# A nanobody against Oldenlandia OLC1v1007935C1

The target is OLC1v1007935C1 from Oldenlandia corymbosa var. corymbosa.

Target sequence: MTCFTPNSVTITLILIIRLWCGFVNSTPNTTIDKEVCSGGTYLAGDPYTNSVAYVLDEVMINTPYSPGYQYGVFSPFLNSPALGFGGCAQFLSPLECSSCMVAAFNEVLKRCCGYVSGAVILTDCSIGYKDIEPDL

Starting nanobody, numbered sequentially: QVQLVESGGGLVQAGGSLRLSCAASGSTSGIIAMGWYRQAPGKQRDFLAVISRNGSIDYADSVKGRFTISRDNAKNTAYLQMNSLKVEDTAVYYCAAWILTGDAEQYWGQGTQVTVSS

All structures and binding effects here were computed, and none was measured.

## The binder loops around target Phe85 and Phe74

The first mutant carried I32H in CDR1, where isoleucine had rested against target Gly72 and Phe85. With this swap applied, predicted binding went down sharply. No reliable pose emerged, perhaps because a polar ring suited this nonpolar patch poorly.

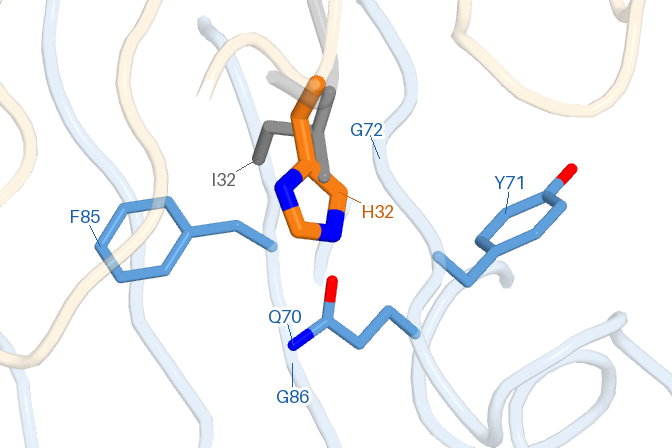
Binder swap I32H near target Gly72 and Phe85, with the old side chain gray, the new one orange and target residues blue. These views use one predicted model apiece and draw its polar contacts as dashes; a bond that most other predictions lack is treated as absent in the text.

Next came Y59L and G102N. Binder Tyr59 had grazed target Leu78, and the backbone of Gly102 had hydrogen-bonded to target Ser126. For this pair, computed binding fell steeply. Leu59 still grazed Leu78, while Asn102 met target Ile121 and lost the Ser126 bond. The loop may have needed glycine's flexibility, but neither swap was tested alone.

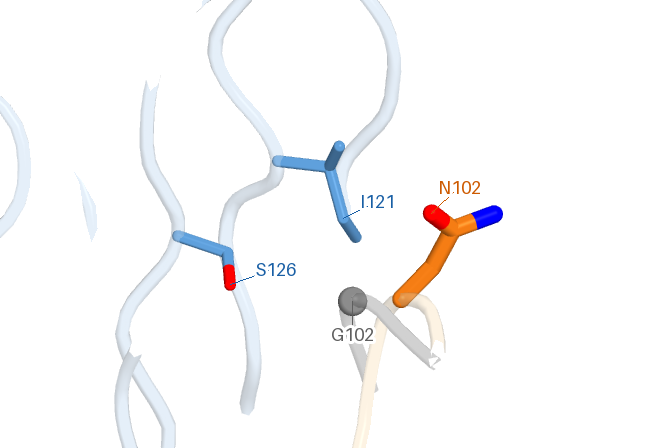
G102N beside target Ile121 and Ser126.

L100F replaced a CDR3 leucine that lay against target Gln70, Phe85 and Gly86. Predicted affinity afterwards stood above that of the starting design, and this mutant became the running best. Phe100 kept those partners and reached target Gly87. Glycines leave a strand's backbone exposed, which probably suited a broad, flat ring.

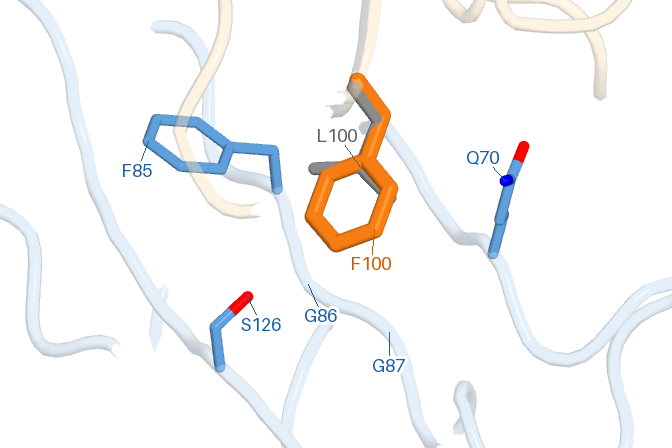
L100F with target Gln70, Phe85, Gly86 and Gly87.

W98V changed the CDR3 tryptophan that spanned target Phe74, Leu83 and Ile132. Modelled binding of the target deteriorated greatly, and the binder could not be placed with confidence. Valine was presumably too short to bridge these hydrophobic residues.

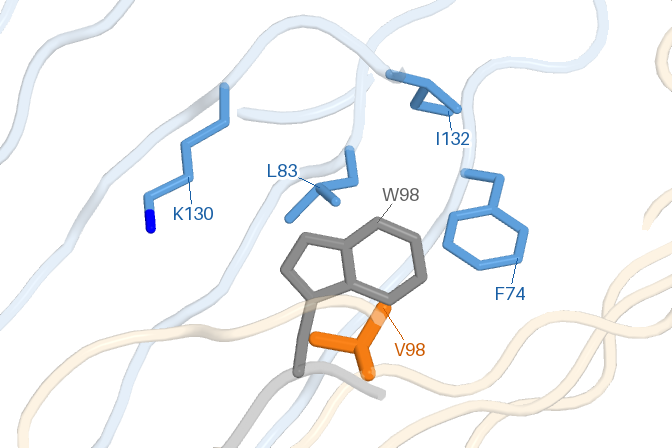
W98V among target Phe74, Leu83 and Ile132.

S52T came with A104T. Binder Ser52 had touched target Phe74 and hydrogen-bonded to the Gly72 backbone; binder Ala104 had touched target Phe85 and Lys130, bonding to the latter through its own backbone. When both were applied, expected binding dropped heavily. The pose became uncertain, and either branched threonine might have crowded a close fit.

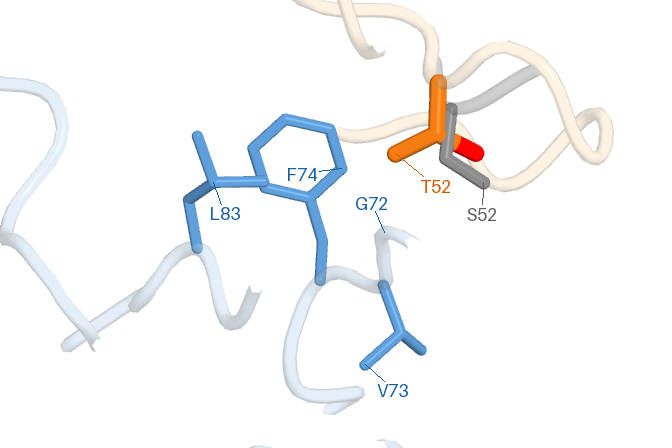
S52T near target Gly72, Val73 and Phe74.

## CDR2 and the neighboring target loops

D58A and Q106R were made together. Binder Asp58 had only brushed the target from Phe74 to Leu78 and at Pro81, and Gln106 had no steady partner. Here predicted binding went up, giving a new running best that also retained Phe100. Ala58 settled against target Pro81, and Arg106 hydrogen-bonded to the backbone of target Ile132 and Glu133. Removing a charge from largely nonpolar surroundings could have helped, as could the new bonds.

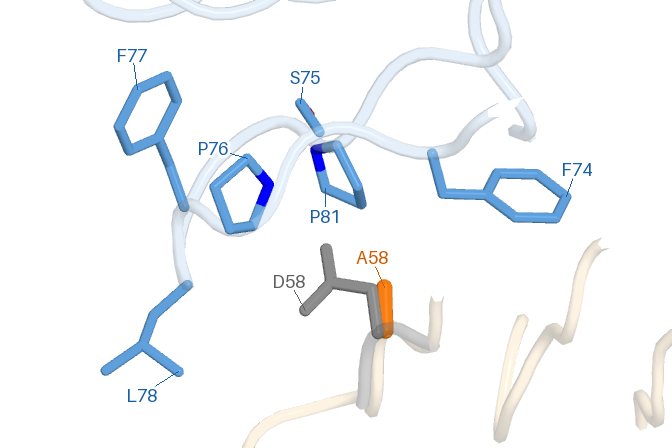
D58A beside target Phe77, Leu78 and Pro81.

S52K and N54R changed the binder's serine at target Gly72 and Phe74, and the asparagine that touched and hydrogen-bonded to target Tyr71. Computed affinity stood far below that of the running best. The binder took a different pose, with Lys52 forming salt bridges to target Asp131 and Glu133, and Arg54 to Asp131. These apparently could not make up for the original fit.

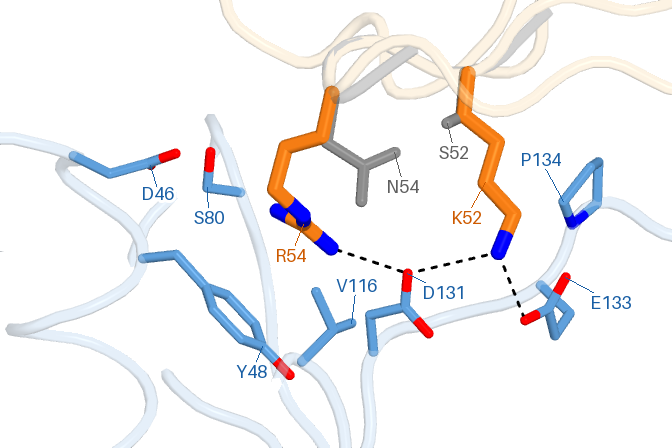
N54R and S52K, with the old binder laid onto the new pose, near target Tyr48, Asp131 and Glu133.

A33S and S52P altered binder residues that both lay against target Phe74. Predicted binding deteriorated markedly. Each replacement still touched Phe74, but the bond to target Gly72 vanished, as did that between binder Asn54 and target Tyr71. Proline may have distorted CDR2, although the added hydroxyl at position 33 could also have contributed.

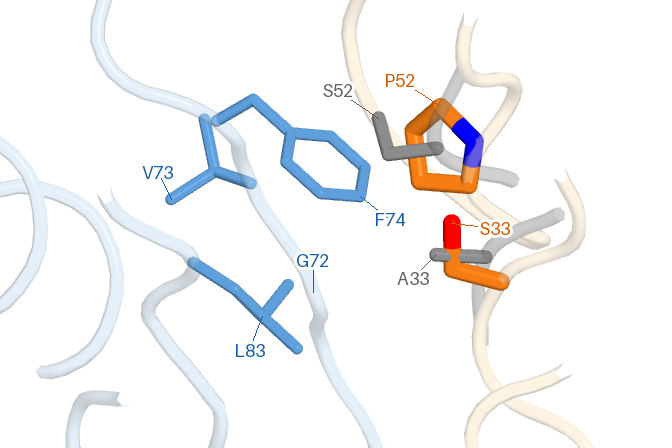
S52P and A33S around target Gly72 and Phe74.

## The target's Gln70 strand and Lys130

G30S was paired with D103V. Binder Gly30 had skimmed target Gln70, and Asp103 had formed a salt bridge with target Lys130. With both applied, modelled binding stayed about flat. Ser30 hydrogen-bonded to Gln70, and Val103 leaned on target Phe85 and Ile121, so new contacts may have offset the lost charge pair.

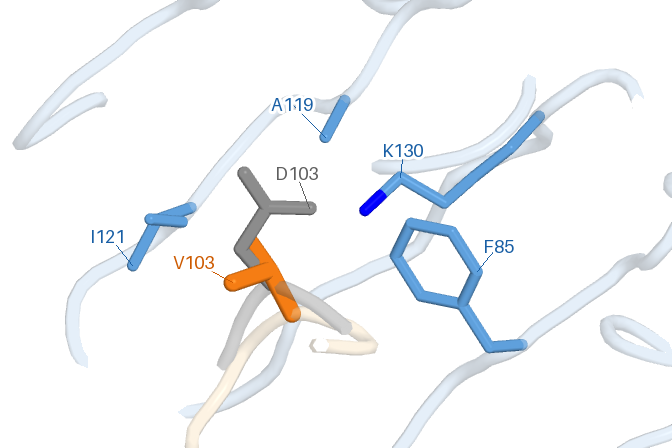
D103V with target Phe85, Ile121 and Lys130.

S52M and A58R replaced the binder's serine at target Gly72 and Phe74 and its alanine at target Pro81. For this mutant, predicted binding went far down. Met52 spread across target Gly72, Val73, Phe74 and Leu83, and Arg58 bonded to the backbone of target Phe77 and Leu78. However, binder Ile32, Ala33 and Phe47 each lost a contact, suggesting that the added bulk pushed neighbors off the target.

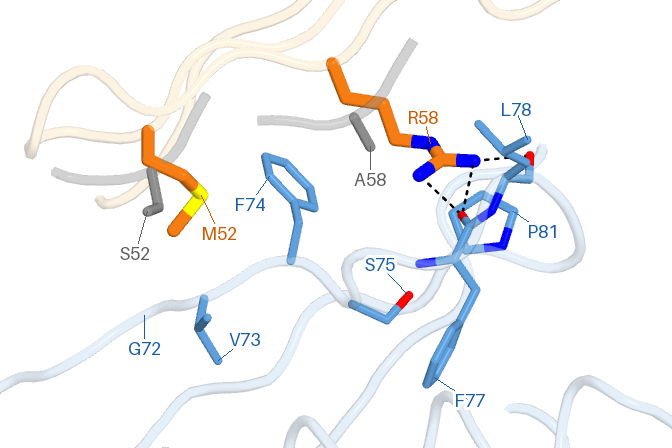
S52M and A58R along target Gly72, Phe74, Leu78 and Pro81.

N54I exchanged the CDR2 asparagine that hydrogen-bonded to target Tyr71. Expected affinity stood level with that of the running best. Ile54 lay against Tyr71 and target Val73, so nonpolar contact seemed an adequate substitute for the bond.

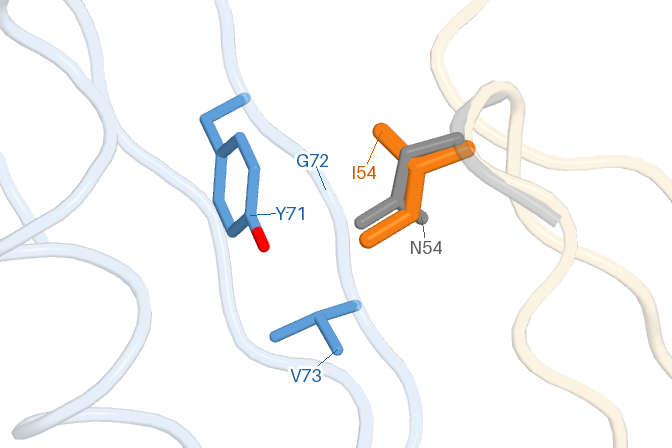
N54I beside target Tyr71 and Val73.

## CDR3 at the target's Gly87 and Ile132

F100L and R106Q restored two starting residues. Binder Phe100 had covered target Gln70 and Phe85 through Gly87, and Arg106 had bonded to the backbone of target Ile132 and Glu133. Computed binding remained comparable, and the running best was kept. The Gly87 contact and the arginine's bonds disappeared, while binder Ala104 regained its packing against target Lys130. Only D58A now separated this mutant from the start, which suggested that it carried much of the gain and that the benefit of Phe100 depended on context.

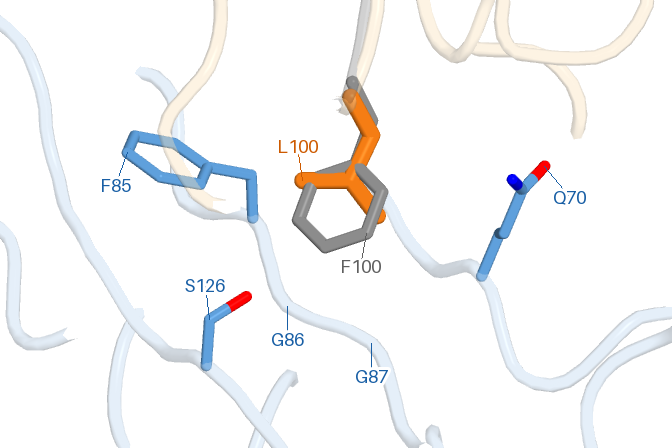
F100L with target Gln70, Phe85, Gly86 and Gly87.

## CDR2 along the target's Tyr71 to Phe74

S56N replaced a binder serine that hydrogen-bonded to the backbone of target Phe74. With this swap applied, predicted binding was essentially flat. Asn56 kept that bond and touched target Val73 and Phe74, while binder Ser52 lost its bond to Gly72. The gains and losses may have balanced.

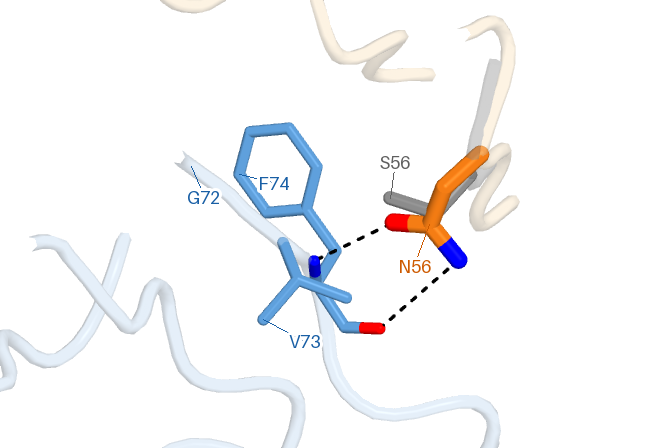
S56N beside target Val73 and Phe74.

I32T and S52D changed the binder's isoleucine at target Gly72 and Phe85 and its serine at Gly72 and Phe74. For this pair, modelled binding fell a long way, and no dependable pose was found. Reduced hydrophobic cover at position 32 and a partly buried charge at 52 were both plausible causes.

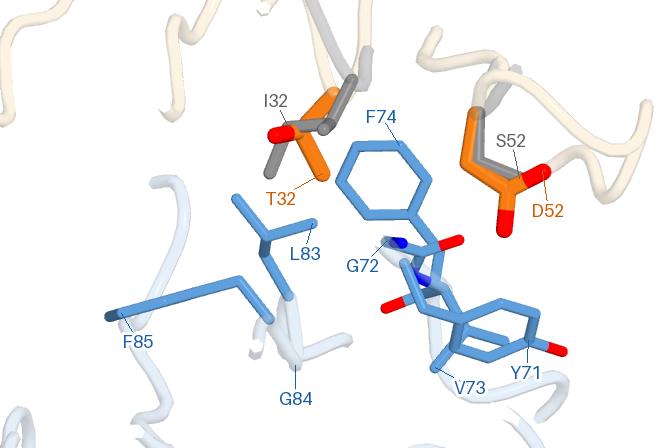
S52D and I32T, laid onto the earlier design's pose, near target Gly72, Phe74 and Phe85.

N54T returned to the binder asparagine bonded to target Tyr71. Predicted affinity stood about even with that of the running best. Thr54 touched Tyr71 without a hydrogen bond, which, as with isoleucine, implied that the bond was dispensable.

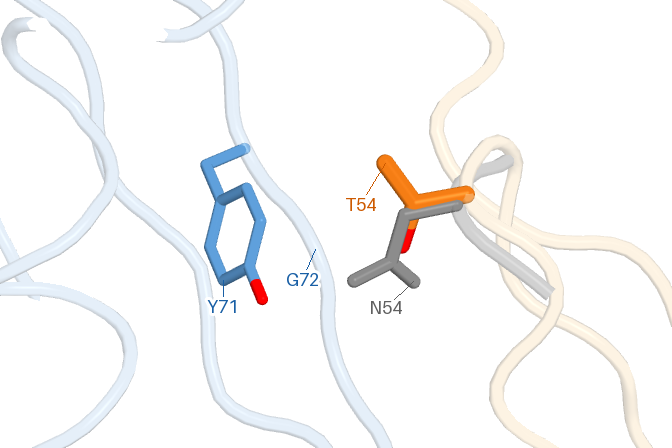
N54T beside target Tyr71 and Gly72.

## The flanks of the target's Phe85

D103T replaced the binder aspartate paired with target Lys130. Expected binding of the target remained comparable. Thr103 rested on target Phe85 and Ile121, as valine had, and binder Glu105 took over the salt bridge to Lys130, possibly cushioning the change.

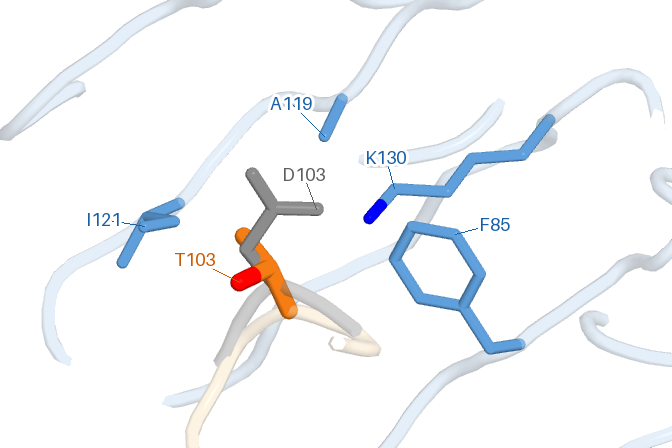
D103T with target Phe85, Ile121 and Lys130.

S52P was then combined with D103S, changing the binder's serine at target Gly72 and Phe74 and its aspartate at Lys130. With both applied, computed binding went down severely. Pro52 retained only its Phe74 contact, binder Asn54 again lost its bond to target Tyr71, and Ser103 merely grazed target Phe85, Ala119 and Ile121. Proline was the likelier cause, since position 103 had tolerated other swaps, though serine was never tested there alone.

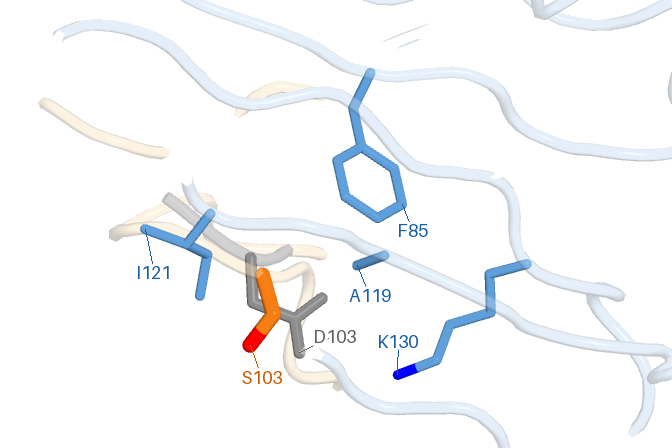
D103S near target Phe85, Ala119, Ile121 and Lys130.

I32M and S52A replaced binder residues that both met target Gly72, with Ile32 also touching Phe85 and Ser52 touching Phe74. For this mutant, predicted binding stayed roughly put. Met32 reached target Gln70, Tyr71 and Phe85, while Ala52 sat against Val73 and Phe74. This suggested that position 32 needed nonpolar bulk, and that small size mattered more than a hydroxyl at 52.

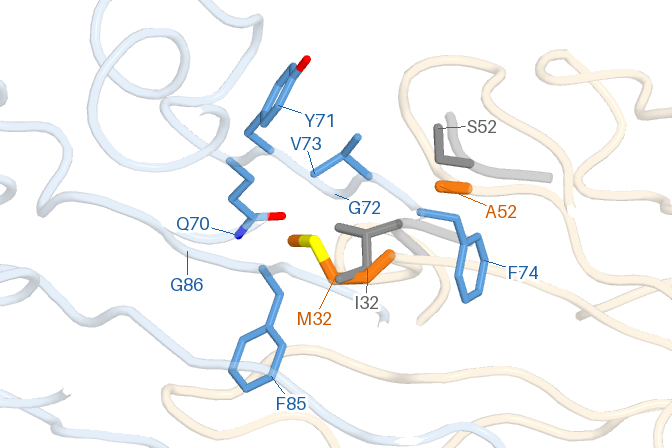
I32M and S52A with target Gln70, Tyr71, Val73, Phe74 and Phe85.

## The whole interface

The best design overall carried D58A, L100F and Q106R. Its modelled interface was confident, and its predicted binding was far better than that of the starting design.

Final sequence: QVQLVESGGGLVQAGGSLRLSCAASGSTSGIIAMGWYRQAPGKQRDFLAVISRNGSIAYADSVKGRFTISRDNAKNTAYLQMNSLKVEDTAVYYCAAWIFTGDAERYWGQGTQVTVSS

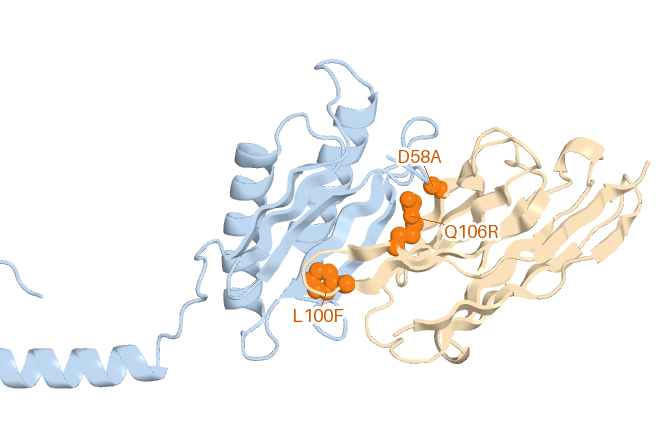
The final complex, with the target pale blue, the binder pale orange and the side chains changed from the start as orange spheres.

For this target, the predictions favored hydrophobic cover of its strands: binder Trp98 across target Phe74, Leu83 and Ile132, and isoleucine or methionine at binder position 32 against target Phe85. They also favored a small residue at 52, serine or alanine, and alanine at 58 beside target Pro81. Phe100 over the target's glycines and Arg106 at its Ile132 and Glu133 backbone fitted well, although reverting both made little predicted difference. Binder positions 54, 56 and 103 accepted some variety.

The predictions argued against shrinking Trp98 or placing a polar residue at 32. They also disfavored branched, long, charged or proline residues at 52, and changing Gly102 together with Tyr59, though these warnings rested on paired swaps. New salt bridges and hydrogen bonds brought no predicted benefit when the surrounding fit was lost.